# Redesigning a nanobody against a Thermococcus PqqD family protein

The target, a PqqD family protein from Thermococcus: MEESLLFSPFYKPKIKPLHIISYSDYALCYDYSTGRIFTVNKMGELVLKYSNGSLTIKEIANYVKKDIDEEIDIEIITKDILEFIKHLSKLGLLQNDKEACE

The starting nanobody, numbered sequentially rather than by an antibody scheme: QVQLQESGGGLVQAGGSLRLSCAASGSTSSINSMGWYRQAPGKQRELVAVIKGFIIKYADSVKGRFTISRDNAKNTVYLQMDSLRPEDTAVYYCNATDPGRDRKSYWGQGTQVTVSS

Predicted structure:
């Protein structure tokens, strides 16, 4: 697990395909490759949606902030997203957590 | 050592809303989950909601009505309670868990929520 890779300002996380069932307050996520099921809040669901390999963590944070009808500190959201991406990496849910940068 | 300070409880009519808050202070750097439990008179304490980062779990009885959120920078957890029912009447306790050496679990003092019909 390469934490330094995930801290790069150029890293663009790409989540592997999940089956996601959305509810009003949360989403269930099913990982077909492991059979694991986990639940995320609406912010986690948005982060998963934007983790498509085309956006940096900072860019994801900006999109999440726009989608939320609340005043939230962008620095706090960015830190929370980074920790979530690290968790997803530990679960084997990132396609590109071994790349050097870019 | 972690201290949990709860607020936001009270009396509300059925169908109404309340928002609970719980701020953690002290040695909080290793806390990895926070959540809410409740205990009605004569019943066992039960899980209401727990959050670790963006990952959450709710009791079946509150799904769709209650929303847990956490501000990691403030080490504060919130419980938005909508569409309240008399069955939600209980003392609500904040909980935080440290998976470190001692696997400590910390509890707040509890805040009363009373839902009148």
């Amino acid at each position: 697990m390469e934490e330094s890779l995930l801290f790069s300002p150029f890293y663009k996380p790409k989540i592997k395909p999940l089956h996601i069932i959305s509810y009003s307050d949360y989403a269930l996520c099913y990982d077909y490759s492991t059979g694991r099921i986990f639940t995320v809040n609406k912010m986690g669901e948005l982060v998963l949606k934007y983790s498509n390999g085309s956006l940096t963590i900072k860019e994801i944070a900006n999109y999440v902030k726009k989608d939320i009808d609340e005043e939230i500190d962008i620095e706090i959201i960015t830190k929370d997203i980074l920790e979530f991406i690290k968790h997803l990496s530990k679960l084997g849910l990132l396609q590109n957590d071994k790349e050097a940068c870019e | 050592q972690v201290q949990l300070q709860e607020s936001g409880g009270g009396l509300v009519q059925a169908g109404g809303s309340l928002r609970l808050s719980c701020a953690a202070s002290g040695s909080t750097s290793s806390i990895n989950s926070m959540g809410w439990y409740r205990q009605a008179p004569g019943k066992q304490r039960e899980l209401v909601a727990v959050i670790k980062g963006f990952i959450i779990k709710y009791a079946d009885s509150v799904k769709g009505r209650f929303t847990i959120s956490r501000d990691n920078a403030k080490n504060t957890v919130y419980l938005q309670m909508d569409s309240l029912r008399p069955e939600d009447t209980a003392v609500y306790y904040c909980n935080a868990t440290d998976p470190g050496r001692d696997r400590k679990s910390y509890w707040g003092q509890g805040t009363q929520v009373t839902v009148s019909s």

All structures and changes in binding described here are computed predictions, not measurements.

## 1. I56L

Binder I56, in CDR2, lies against target T39, V40 and N41 and shares a backbone hydrogen bond with T39. Would the nanobody bind better or worse after I56L?

Better, by prediction, and this mutant becomes the current lead. L56 keeps the same contacts, so they do not explain the gain. Leucine branches farther from the backbone and may fit more comfortably beside the target's strand.

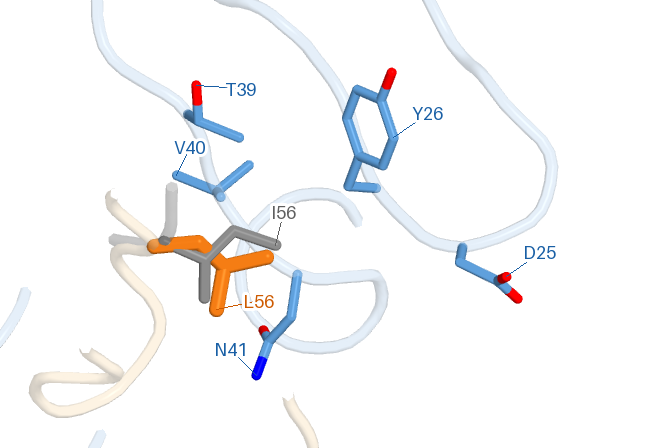
I56L beside target D25, Y26, T39, V40 and N41, with the old side chain gray, the new one orange and target residues blue. Each close-up shows one of several predicted models, with close polar atoms joined by dashes; the text counts only contacts that most of the models share.

## 2. S29Q, F54N, I55Y

Binder S29, in CDR1, grazes target K79. In CDR2, F54 bonds to the backbone of target N41 and nestles among N41, M43, G44, V47, D80, I81 and F84, while I55 meets target F84 and H87. Could S29Q, F54N and I55Y cost the binder some grip?

Yes, the predicted grip loosens greatly, and the current lead stays. No reliable bound structure emerges. Asparagine may fill the mostly helical pocket poorly, though the three effects cannot be separated.

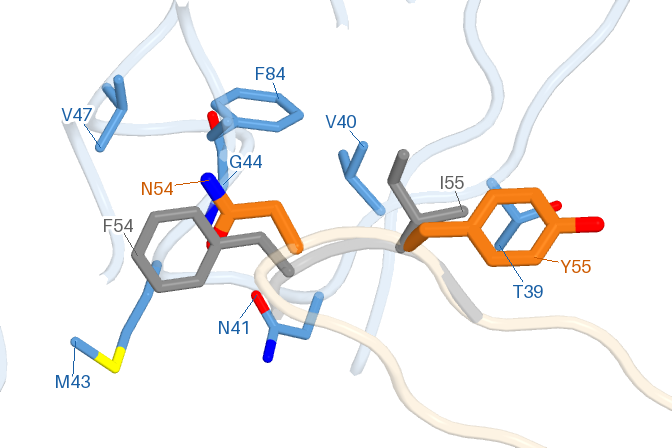
F54N and I55Y overlaid on the earlier pose, with target T39, V40, N41, M43, G44, V47 and F84.

## 3. I51L, I55L

In CDR2, I51 brushes target N41, and I55 rests on target F84 and H87. Should I51L and I55L go forward into affinity maturation?

Yes; they are predicted to boost binding, and both join the current lead. The leucines keep the same partners, while framework T67 gains a hydrogen bond to target D25 and framework R70 a salt bridge with target D80. The pair may subtly adjust how the nanobody sits.

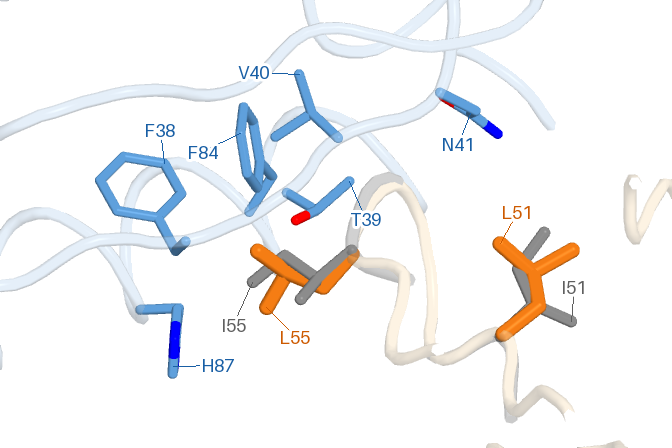
I51L and I55L with target F38, T39, V40, N41, F84 and H87.

## 4. L56F

Binder L56 pairs with the backbone of target T39 and touches T39, V40 and N41. In which direction does binding move with L56F?

Sharply downward in the prediction, so L56 stays. The mutant cannot be placed on the target with confidence. A rigid ring is probably too bulky where the two backbones meet.

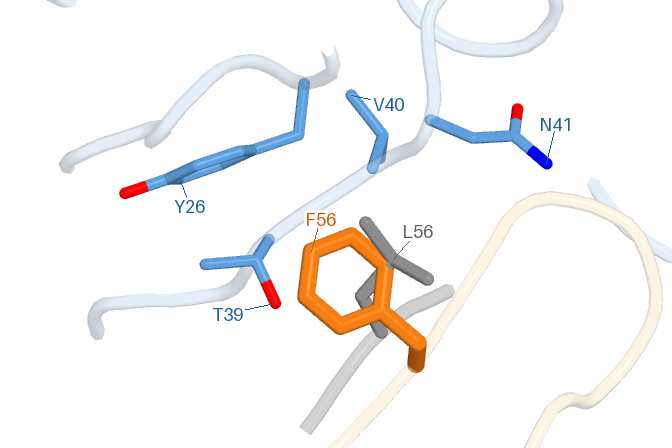
L56F with target Y26, T39, V40 and N41.

## 5. L51Y, F54Y, L55K

Binder L51 skims target N41, F54 fills the pocket, and L55 leans on target F84 and H87. Would binding be better or worse after L51Y, F54Y and L55K?

Far worse, the prediction suggests, and none is kept. The binding geometry is uncertain. Burying a hydroxyl at 54 or a charge at 55 could be costly, as could extra bulk at 51.

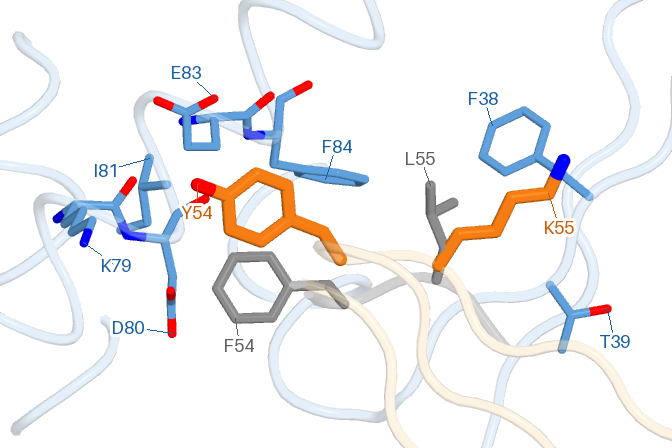
F54Y and L55K overlaid on the earlier pose, with target F38, T39, K79, D80, I81, E83 and F84.

## 6. G53Y, L55E

Binder G53, in CDR2, only just reaches target N41, while L55 contacts target F84 and H87. Could G53Y and L55E weaken the nanobody's hold?

Yes, the modelled hold loosens, and the current lead stands. Y53 lies against target E83 and F84, while E55 touches target F38 and hydrogen-bonds to H87. Framework N72 reaches target E70, but the T67 and R70 bonds disappear. The new contacts may not repay these losses and the removal of a nonpolar side chain from target F84.

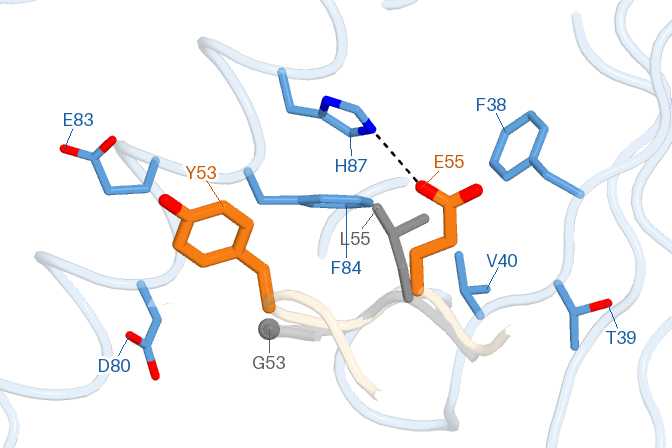
G53Y and L55E with target F38, T39, V40, D80, E83, F84 and H87.

## 7. L51I, F54M, G100S

Binder L51 grazes target N41, F54 occupies the pocket, and G100, in CDR3, has no lasting contact. Should L51I, F54M and G100S be carried forward?

No; they are expected to undermine binding. M54 keeps the backbone bond and most of the pocket but stops packing against target N41, and binder T67 loses its bond to target D25. Contacts at 51 and 100 are unchanged. Flexible methionine may fit less snugly than a ring, though it is not tested alone.

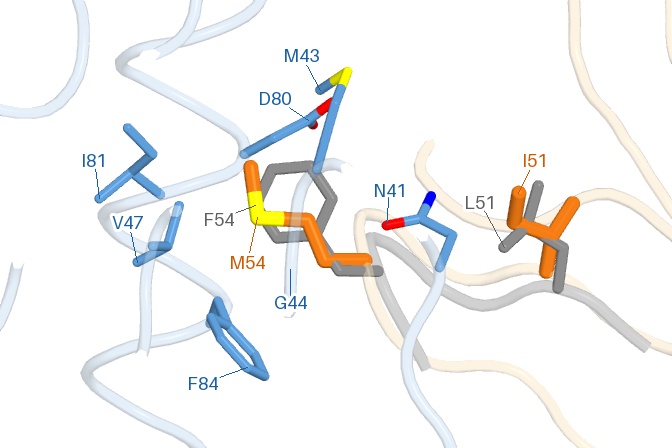
L51I and F54M with target N41, M43, G44, V47, D80, I81 and F84.

## 8. F54Q

Binder F54 spans the pocket from target N41 to F84. Which way does binding shift with F54Q alone?

Downward: predicted binding deteriorates, so F54 stays. Q54 keeps the backbone bond and adds a hydrogen bond to target N41, but no longer reaches V47, D80 or I81. Binder K52 now touches target H87, while binder R70 loses its salt bridge. An extra polar bond apparently cannot replace nonpolar filling here.

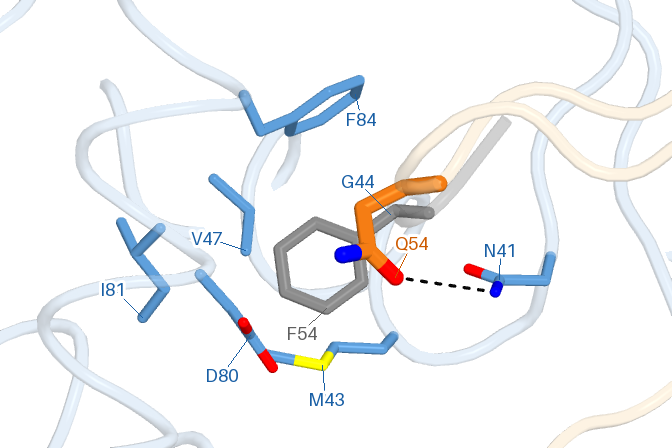
F54Q with target N41, M43, G44, V47, D80, I81 and F84.

## 9. K52E, G53S, Y58L

In the current lead's CDR2, G53 brushes target N41, and neither K52 nor Y58 has a steady partner, although Y58 meets target Y26 in the starting design. Would the nanobody bind better or worse after K52E, G53S and Y58L?

Better, as modelled, and all three enter the current lead. E52 hydrogen-bonds to target H87 and S53 to the backbone of target F84; both also rest against H87. L58 settles on target Y26.

Elsewhere, binder L51 packs against target N41 in place of L56, and L55 reaches target L91. Target D80 trades its salt bridge with binder R70 for a hydrogen bond with binder N72. Polar anchors beside the nonpolar core plausibly help, but no single substitution can take the credit.

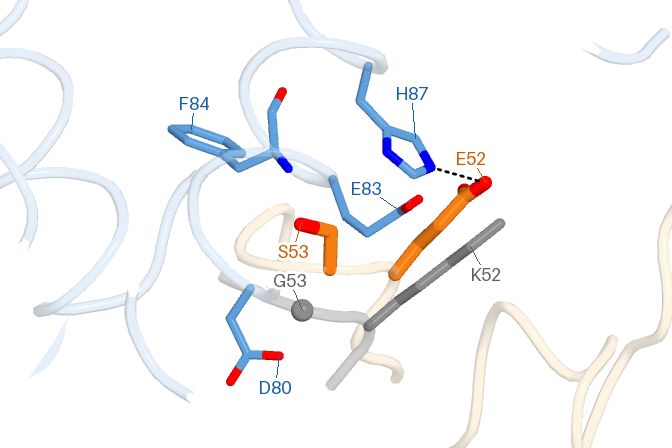
K52E and G53S with target D80, E83, F84 and H87.

## 10. L55Q, L56F

Binder L55 now touches target F38, F84, H87 and L91, and L56 touches target Y26, T39 and V40. Could L55Q and L56F cost some grip?

Yes, a great deal by prediction, and both are dropped. No dependable pose is found. L56F is already harmful alone in mutant 4, so glutamine's share is unclear.

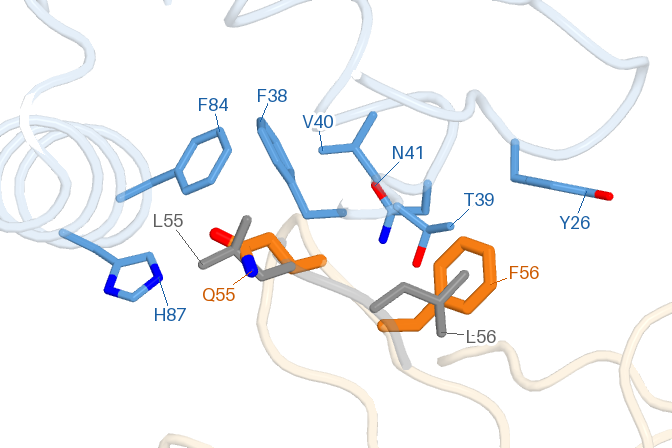
L55Q and L56F with target Y26, F38, T39, V40, N41, F84 and H87.

## 11. L56F, L58K

Binder L56 runs along the target's strand and, like L58, contacts target Y26. Do L56F and L58K belong in affinity maturation?

No; they severely undermine computed binding and leave the complex ill-defined. Crowding at 56 could suffice to explain this, so little can be concluded about lysine at 58.

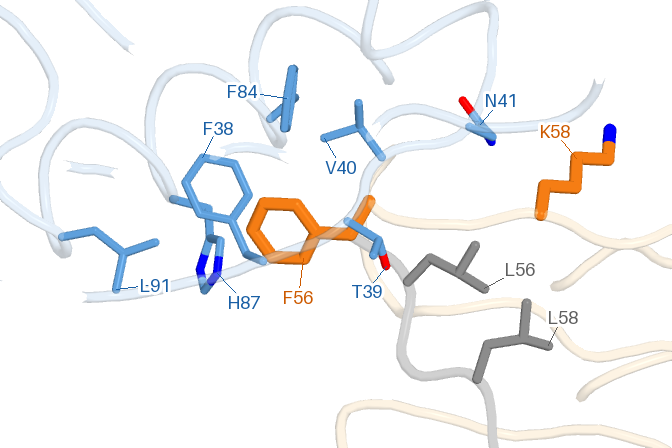
L56F and L58K with target F38, T39, V40, N41, F84, H87 and L91.

## 12. L51I, E52F, L56I

Binder L51 rests on target N41, E52 bonds to target H87, and L56 meets target Y26, T39 and V40. In which direction do L51I, E52F and L56I take binding?

Steeply downward, by prediction, with no trustworthy pose; the current lead remains. Phenylalanine cannot make glutamate's hydrogen bond, and the isoleucines reverse earlier accepted substitutions, so any of the three might contribute.

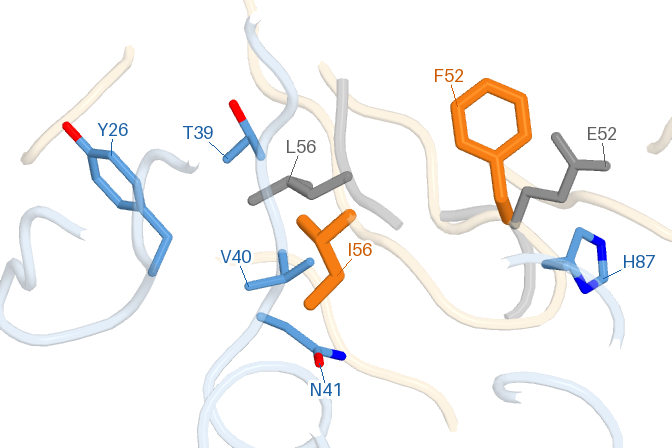
E52F and L56I overlaid on the earlier pose, with target Y26, T39, V40, N41 and H87.

## 13. L58F

Binder L58 sits against target Y26. Would binding be better or worse after L58F?

Much worse, as computed, so L58 stays. F58 finds no stable contact. Binder L51 and L55 lose their packing with target N41 and L91 respectively, and binder S53 loses its bond to target F84. The ring seems to fit poorly beside Y26, perhaps unsettling the rest of CDR2.

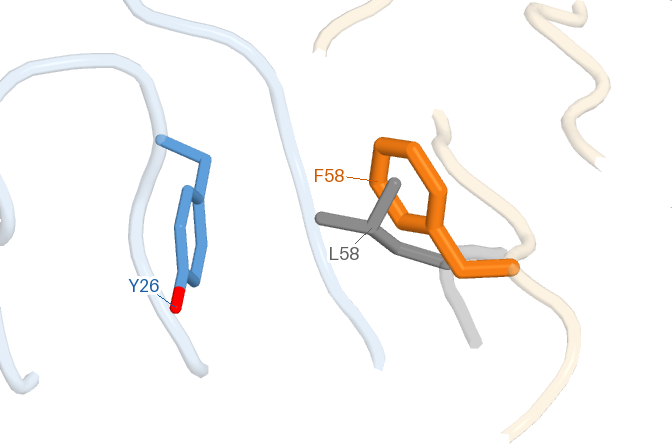
L58F with target Y26.

## 14. E52G, L55W

Binder E52 bonds to target H87, and L55 lies among target F38, F84, H87 and L91. Could E52G and L55W loosen the grip?

Yes, the predicted grip slackens drastically, and neither is kept. The new contacts cannot be read reliably. Glycine removes the bonding side chain and tryptophan may overfill the patch; either could be responsible.

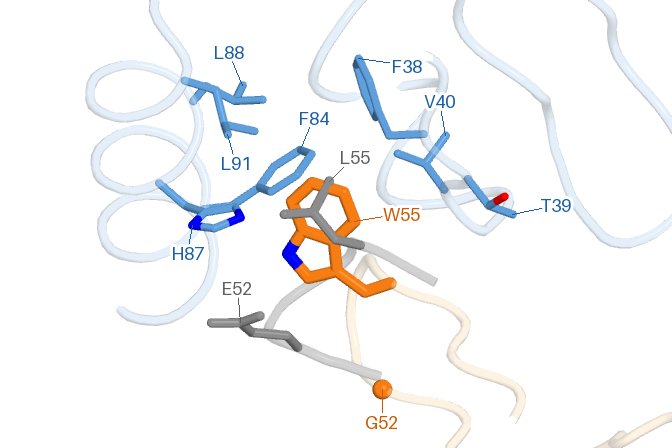
E52G and L55W with target F38, T39, V40, F84, H87, L88 and L91.

## 15. L51R, F54H, L56F

Binder L51 touches target N41, F54 fills the pocket, and L56 pairs with target T39. Should L51R, F54H and L56F advance?

No; expected binding falls steeply, and no convincing complex forms. Besides the known trouble with L56F, a charge at 51 and a more polar ring at 54 may each add a penalty.

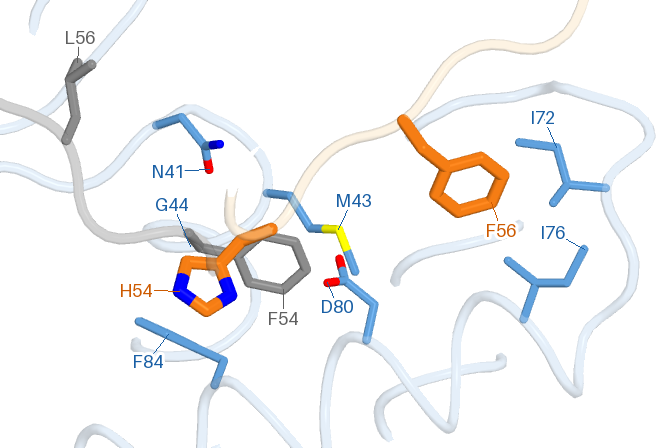
F54H and L56F with target N41, M43, G44, I72, I76, D80 and F84.

## 16. S53F, F54I

Binder S53 bonds to the backbone of target F84 and touches H87, while F54 sits in the pocket. Which way does binding go with S53F and F54I?

Far downward in the prediction, and the current lead holds. The mutant's placement is unresolved. Phenylalanine lacks serine's hydroxyl, and isoleucine may be too short for the pocket, but their effects are not separated.

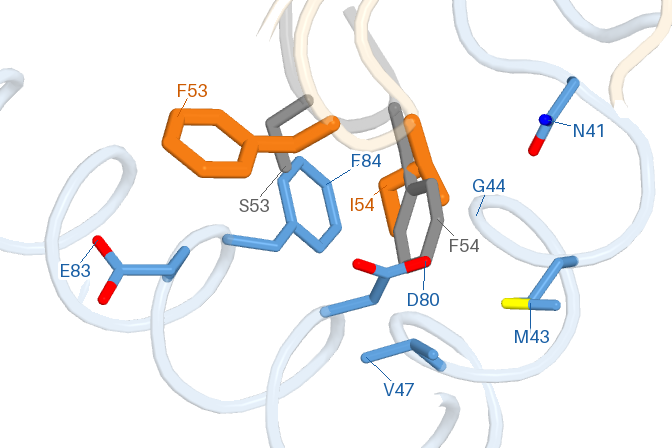
S53F and F54I with target N41, M43, G44, V47, D80, E83 and F84.

## What this target wants from a binder

The best design overall is mutant 9: QVQLQESGGGLVQAGGSLRLSCAASGSTSSINSMGWYRQAPGKQRELVAVLESFLLKLADSVKGRFTISRDNAKNTVYLQMDSLRPEDTAVYYCNATDPGRDRKSYWGQGTQVTVSS

It carries I51L, K52E, G53S, I55L, I56L and Y58L. Its interface is confidently modelled, and it is predicted to bind far better than the starting nanobody.

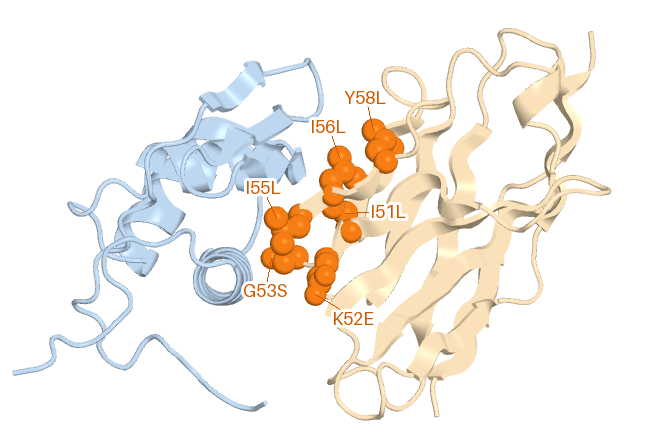
The final complex, with the target pale blue, the binder pale orange and side chains that differ from the start as orange spheres.

The predictions favor an interface carried by CDR2, with backbone hydrogen bonds from binder positions 54 and 56 to target N41 and T39. They favor phenylalanine at 54 to fill the largely nonpolar pocket, and leucine at 56 along the target's strand and at 58 against target Y26.

On evidence from combined substitutions only, they also favor leucine at 51 and 55, and hydrogen-bonding glutamate and serine at 52 and 53, facing target H87 and F84. Framework T67 and N72 add bonds to target D25 and D80.

The predictions most clearly disfavor glutamine at 54 and phenylalanine at 56 or 58, each tested alone. Other replacements of F54, aromatic rings at 52 or 53, and polar, charged or bulky residues at 55 appear only in combinations that fare worse, and are best treated with caution.